Client: What stands out at this site on the DUF1573 domain-containing protein from Aquimarina?

Consultant: A loop glutamate, set between a lysine and a proline. It offers a negative charge beside a largely nonpolar patch of prolines and valines. The structures and binding effects here are all computed predictions, and they may be mistaken.

Client: Here is the target: MKTKITYVLASIIFSFALSSCGNSNQDNTAETLAMHTEPNEQKSNTAVAVMTFSETEFDFGTVAEGDILEHTFSFTNTGNAPLVIVNAKGSCGCTVSNWPKEPIAPGATEKMLVKFNTNGKPNQQNKQVTITTNSAVGKQILKIKAMVTPKIKNAVSGIPLSK

And the starting nanobody, numbered sequentially along its chain: QVQLVESGGGLVQAGGTLKLSCAASGSIDDFYWMAWYRQAPGKQRELVASILGGEFTEYADSVKGRFTISKDNAENTLYLRMNSLKPEDTAVYYCKALYLPGSRFDYYWGQGTQVTVSS

The predicted pose of the binder on its target:
Amino acid sequence: MKTKITYVLASIIFSFALSSCGNSNQDNTAETLAMHTEPNEQKSNTAVAVMTFSETEFDFGTVAEGDILEHTFSFTNTGNAPLVIVNAKGSCGCTVSNWPKEPIAPGATEKMLVKFNTNGKPNQQNKQVTITTNSAVGKQILKIKAMVTPKIKNAVSGIPLSK
Amino acid sequence: QVQLVESGGGLVQAGGTLKLSCAASGSIDDFYWMAWYRQAPGKQRELVASILGGEFTEYADSVKGRFTISKDNAENTLYLRMNSLKPEDTAVYYCKALYLPGSRFDYYWGQGTQVTVSS
């Protein structure tokens, strides 16, 4: 029957996987000649931006509640393509001010100002800034810490002082 | 020689729509990053919108949801579609692009197009 012979040919070819590997193995000589256009230095390497911070964490130590804390993080584009900061967002009470809006050249160093409003945020505070870029990593995390001494309040509840 | 030429500005009533164009003399694919800036009378020039390749767009807070930046490679043109225009959008609008062929890091500016939004 016609279909049986067709089955045998198709099945054998599909089952052996030799058809997928047979020519790719050692025919590089002819293809090498056809690839005289060489994957050389003019074949652009994958261009990547790399955001490299000098530090990724900063501890403000002990501060008073109500203080506005500021720290400037420095970073360099250590990649070979322009670096673009798409977004920079802090966790609650933490804001990013005046981050670079234009592309940052390879090798250039820039600054990112982080502010933290401690009002209403007593005791140990751990905050993050999430930076979204065109780098391969895509997102970078900065961390800040502070021990926020609570505001001194009049002893209106719980403690019967002469006041 | 790279040139950027803006067009599509004009007078429009508040709530109106305009579409700005920035025609490039080189291939627009050769521009790594492109943007629209604006400068209102007596104010500093500010970034309005930017586009990185075809992947990332960014907008100033004052225009989010109203303005749309786009590239058209077939027309070799950057666009800014401006909806729900307000008198505060009155400014000269500038196209800016980063041209990256070779290893140079070169910015180019257009000459600007006036947008006036009447109340």

How do they meet?

Consultant: The target's E102 forms a salt bridge with binder K96 and a hydrogen bond with binder Y37. Nearby, the binder's CDR loops cover target P82, V84, V86 and P103.

Client: What happens with Y32L+W33V+L52W in the binder?

Consultant: This mutant scores below the start. In CDR1, Y32 originally rests on target P82 and hydrogen-bonds to its backbone and to N134, while W33 covers target V84, E102 and P103. L52, in CDR2, meets target V84. The mutant has no reliable pose. Removing the CDR1 rings may cost packing, but no single substitution can be blamed.

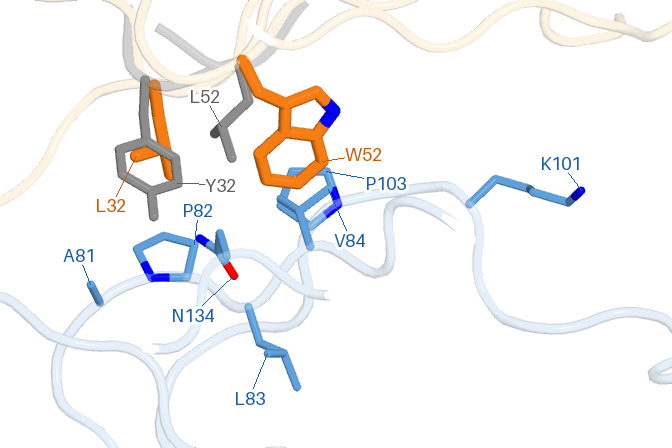
Binder L52W and Y32L near target P82, V84 and N134, with old side chains gray, new ones orange and target residues blue. Each close-up shows one of several predicted models, with close polar atoms joined by dashes; a bond that most other predictions lack is treated as absent in the text.

Client: And Y32H+F56L+L98F?

Consultant: The predicted effect is negative, so the start remains the running best. Besides Y32, this changes F56, which lies against target V86, and CDR3's L98, which lies against target P82 and P103. Histidine has less reach than tyrosine, and phenylalanine needs more room than leucine. Either could matter, but the pose is too uncertain to tell.

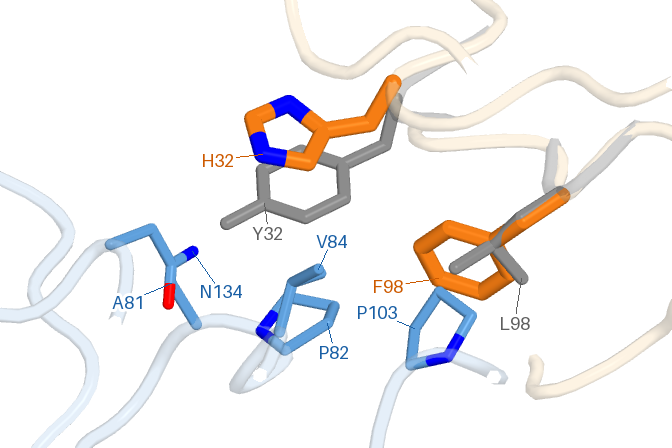
Binder Y32H and L98F near target P82, P103 and N134.

Client: What does L52Y do?

Consultant: It scores above the start and becomes the running best. Leucine meets only target V84, whereas tyrosine also reaches V86 and N134. The longer, flat side chain probably covers more of this strand's nonpolar surface, with a hydroxyl that suits the polar edge.

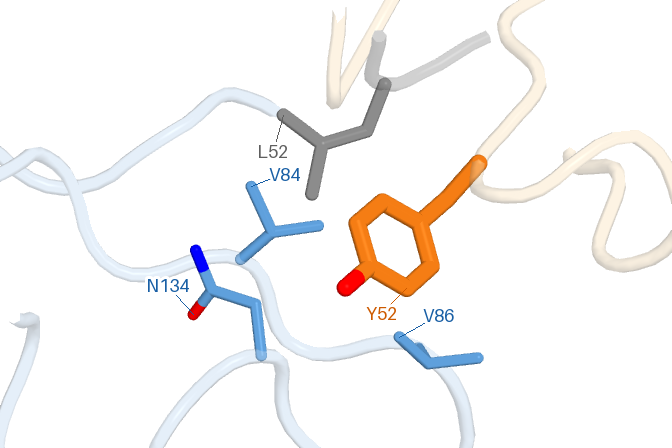
Binder L52Y with target V84, V86 and N134.

Client: How about L100M, in CDR3?

Consultant: It scores level with the running best and is not kept. With Y52 present, L100 only grazes target A47 and A81. Methionine brushes A81, P82 and N134 instead, so the flexible chain seems to trade one weak fit for another.

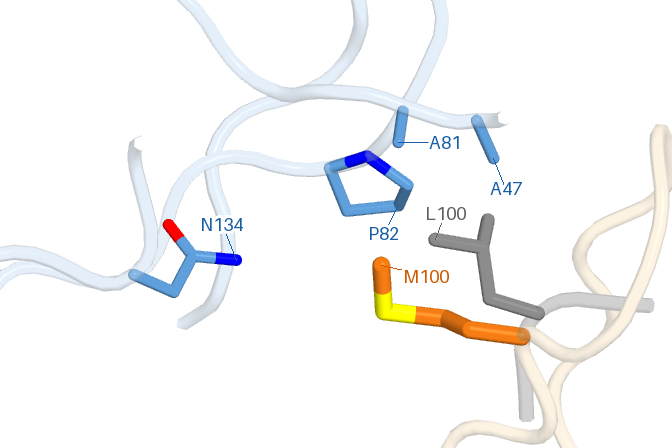
Binder L100M with target A47, A81, P82 and N134.

Client: What of Y32L+L100N+Y107D?

Consultant: The predicted effect is neutral, and the running best stands. In its pose, Y32 has no persistent contact, L100 is peripheral, and CDR3's Y107 only skims target P103. Afterwards, L32 just reaches target N134, while N100 and D107 hold nothing steadily. There is apparently little to lose at these positions in this pose.

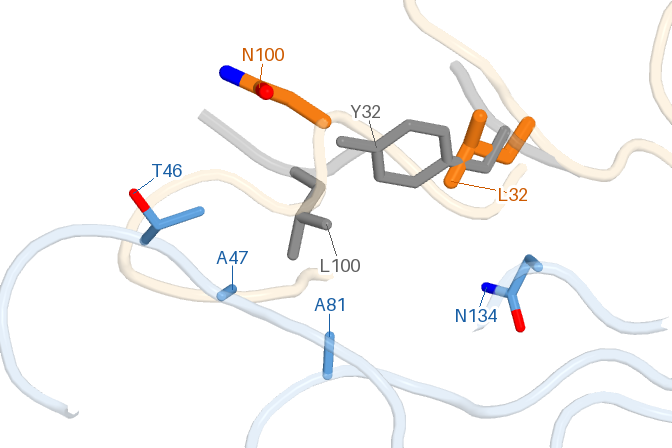
Binder Y32L and L100N near target A47, A81 and N134.

Client: What does S50H bring?

Consultant: It scores far below the running best. S50, in CDR2, makes only glancing contact with target K101, and with histidine no dependable pose emerges. My inference is that a ring crowds a space that accommodates serine. A residue with little contact can still have little room to grow.

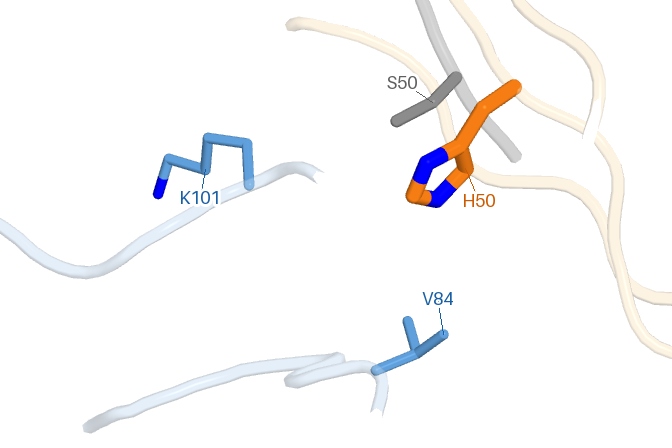
Binder S50H with target V84 and K101.

Client: And D29Y, in CDR1?

Consultant: The prediction is essentially unchanged, so D29 stays. Neither aspartate nor tyrosine makes lasting contact with the target. An aromatic ring presumably adds little without a surface to lie against.

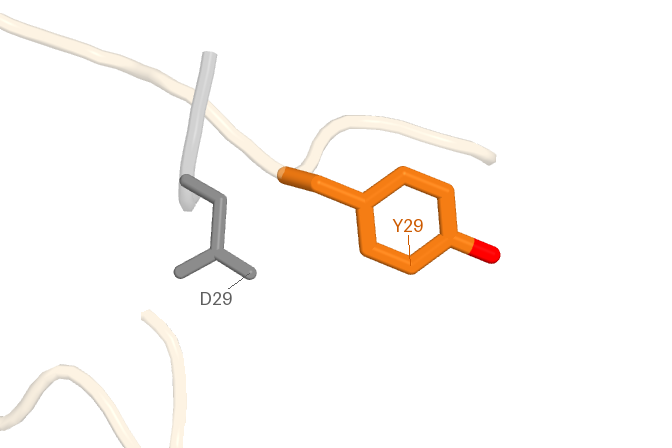
Binder D29Y, with no target residue close enough to be drawn.

Client: How does G102Y fare, in the binder's CDR3?

Consultant: It scores about even with the running best and is not carried forward. Neither glycine nor tyrosine settles against the target. Elsewhere, binder W33 loses its packing on target V84, without an evident cost overall.

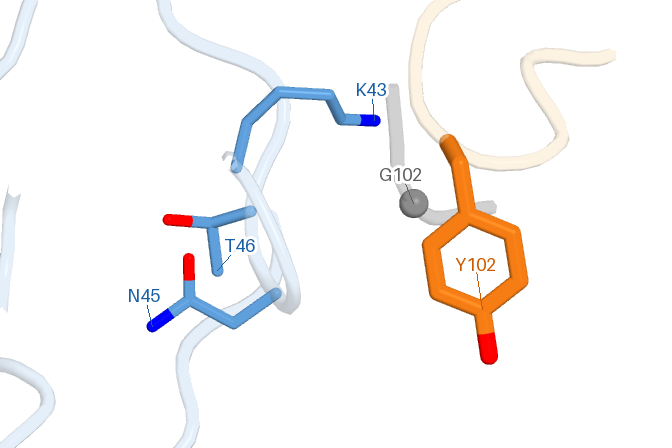
Binder G102Y near target K43, N45 and T46.

Client: What about W33Y+S50G+Y52F?

Consultant: The predicted effect is strongly negative. In the running best, W33 spans target V84, E102 and P103, S50 lies just by target K101, and Y52 covers target V84, V86 and N134. The mutant cannot be placed with confidence. Every substitution trims a side chain, and glycine also loosens the backbone, so the binding face may lose its shape. Their separate shares are unknown.

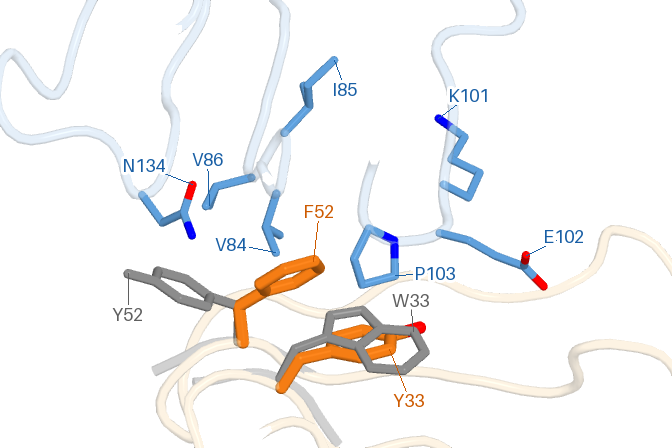
Binder Y52F and W33Y near target V84, V86, E102, P103 and N134.

Client: And F56L alone?

Consultant: That scores below the running best, so F56 stays. Leucine meets target V86, as phenylalanine does. Binder Y52 gains a hydrogen bond to target N134 and binder Y107 gains one to the backbone of target P103, but binder W33 loses target V84. The lost packing may outweigh the bonds in this setting, though the contacts do not settle it.

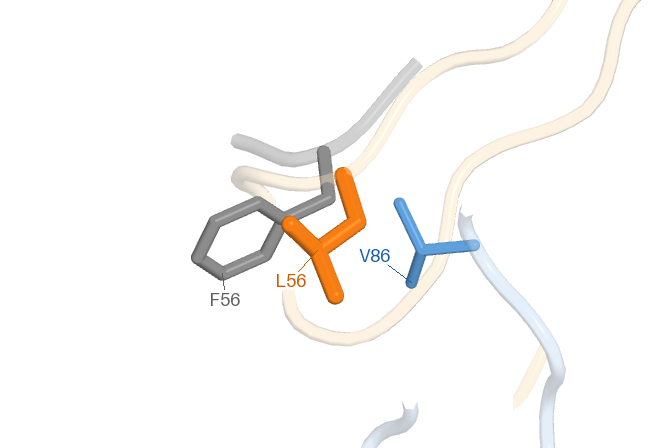
Binder F56L with target V86.

Client: What comes of E58F+L100M+P101R?

Consultant: The predicted effect is positive, and all three join Y52 in the running best. E58, in CDR2, packs against target K101 and forms a salt bridge with it. Phenylalanine gives up the bridge but keeps the packing, plausibly along the lysine's hydrocarbon stem. M100 settles on target P82, where leucine only grazed A47 and A81. Binder position 101 has no stable contact as proline or arginine. L100M alone is neutral, and the other two are not isolated, so the credit belongs to the combination.

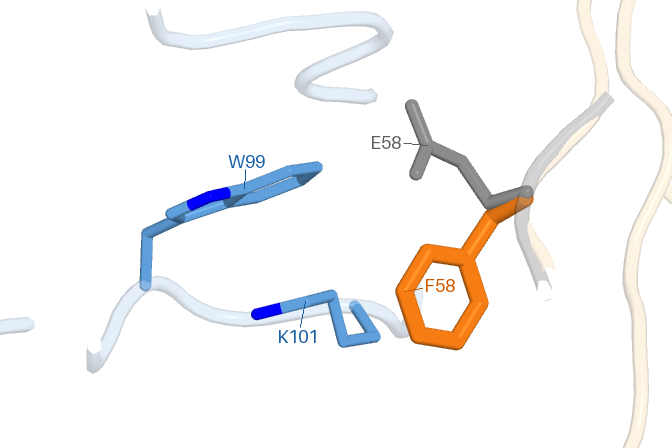
Binder E58F with target W99 and K101.

Client: What does F56L do on this background?

Consultant: Here it scores above the running best and is carried forward. Phenylalanine contacts target V86, while leucine contacts both V86 and N134. The pose shifts, bringing binder Y32 against target A81 and binder F58 against target W99. The smaller side chain may let the binder settle differently now that F58 is available to meet the tryptophan. The same substitution can thus have opposite predicted effects, depending on the rest of the binder.

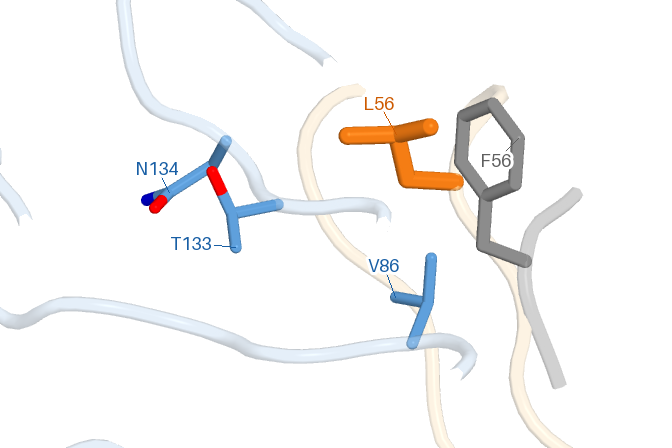
Binder F56L with target V86, T133 and N134.

Client: And M100V?

Consultant: It scores on a par with the running best, which keeps methionine. In the shifted pose, M100 lies on target A81, and valine lies on neighbouring P82 instead. Both are nonpolar contacts, and they appear interchangeable.

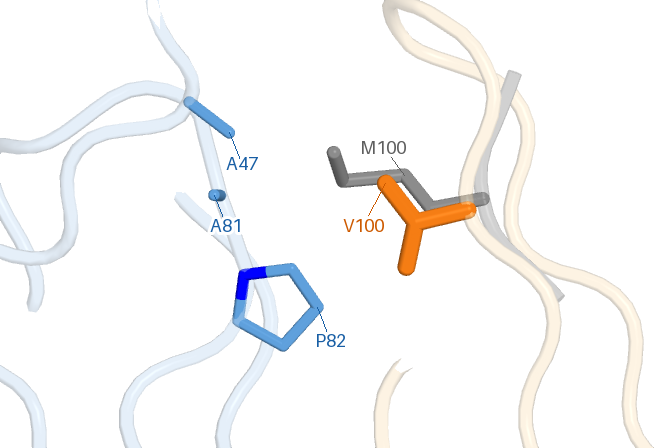
Binder M100V with target A47, A81 and P82.

Client: What about F105L, in CDR3?

Consultant: The predicted effect is negligible, and F105 stays. Phenylalanine touches target P82 and P106, while leucine keeps only P82. That suggests the reach to P106 contributes little.

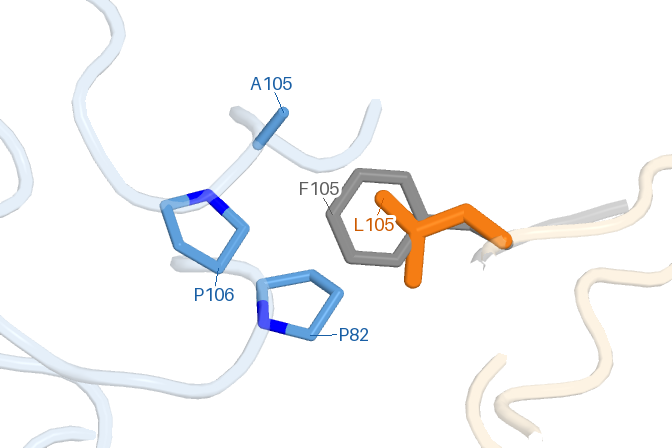
Binder F105L with target P82, A105 and P106.

Client: How does Y32R fare?

Consultant: It scores far below the running best. In this pose, Y32 packs against target A81 and P82 and hydrogen-bonds to the P82 backbone and N134. Arginine loses all of that and merely skims target A47. The pose moves, and although binder Y52 gains a hydrogen bond to target N134 and binder Y107 gains packing on target P103, these do not compensate. A flexible, charged chain seems a poor replacement for a ring that both packs and positions a hydroxyl. The neutral mutant containing Y32L comes from a background where this tyrosine is not engaged.

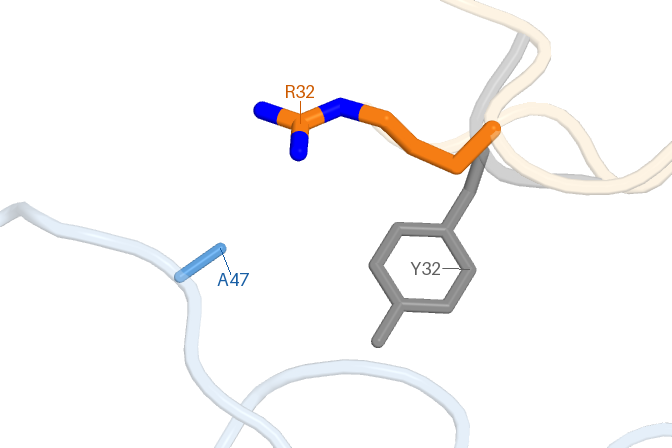
Binder Y32R with target A47.

Client: Which design comes out best overall?

Consultant: The one carrying L52Y+F56L+E58F+L100M+P101R. It scores far above the start, and its interface is predicted with confidence.

Its sequence is: QVQLVESGGGLVQAGGTLKLSCAASGSIDDFYWMAWYRQAPGKQRELVASIYGGELTFYADSVKGRFTISKDNAENTLYLRMNSLKPEDTAVYYCKALYMRGSRFDYYWGQGTQVTVSS

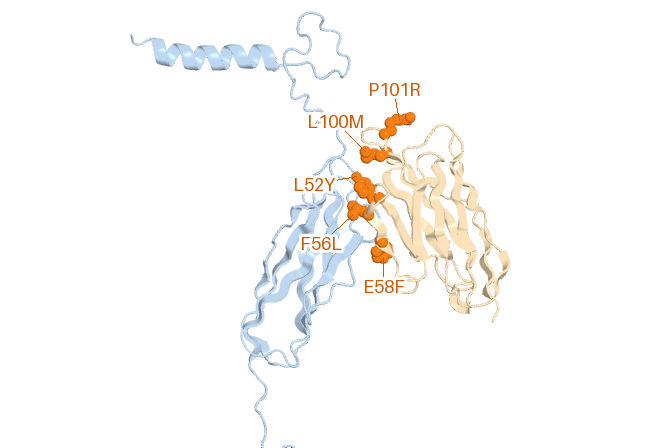
The whole final complex, with the target pale blue, the binder pale orange and side chains that differ from the start as orange spheres.

Client: So what does this target want from a binder?

Consultant: The predictions favor broad aromatic and aliphatic packing, with a few well-placed polar groups. Binder Y32 supplies a ring for target A81 and P82 and hydrogen bonds to the P82 backbone and N134. Binder W33 spans target V84, E102 and P103, and binder L98 covers P82 and P103, though neither is varied alone. Target E102 is met by a positive charge from binder K96 and a hydroxyl from binder Y37, both unchanged throughout.

In CDR2, the predictions favor tyrosine at 52, over target V84 and N134. They favor leucine at 56, against target V86, only on the background that includes F58, whose ring meets target W99 and K101. Framework L47 also packs against that lysine. Binder positions 100 and 105 accept different nonpolar side chains, and tyrosine at binder 29 or 102 adds nothing.

The changes to avoid are histidine in place of the small serine at 50, arginine in place of an engaged Y32, and trimming W33, S50 and Y52 together.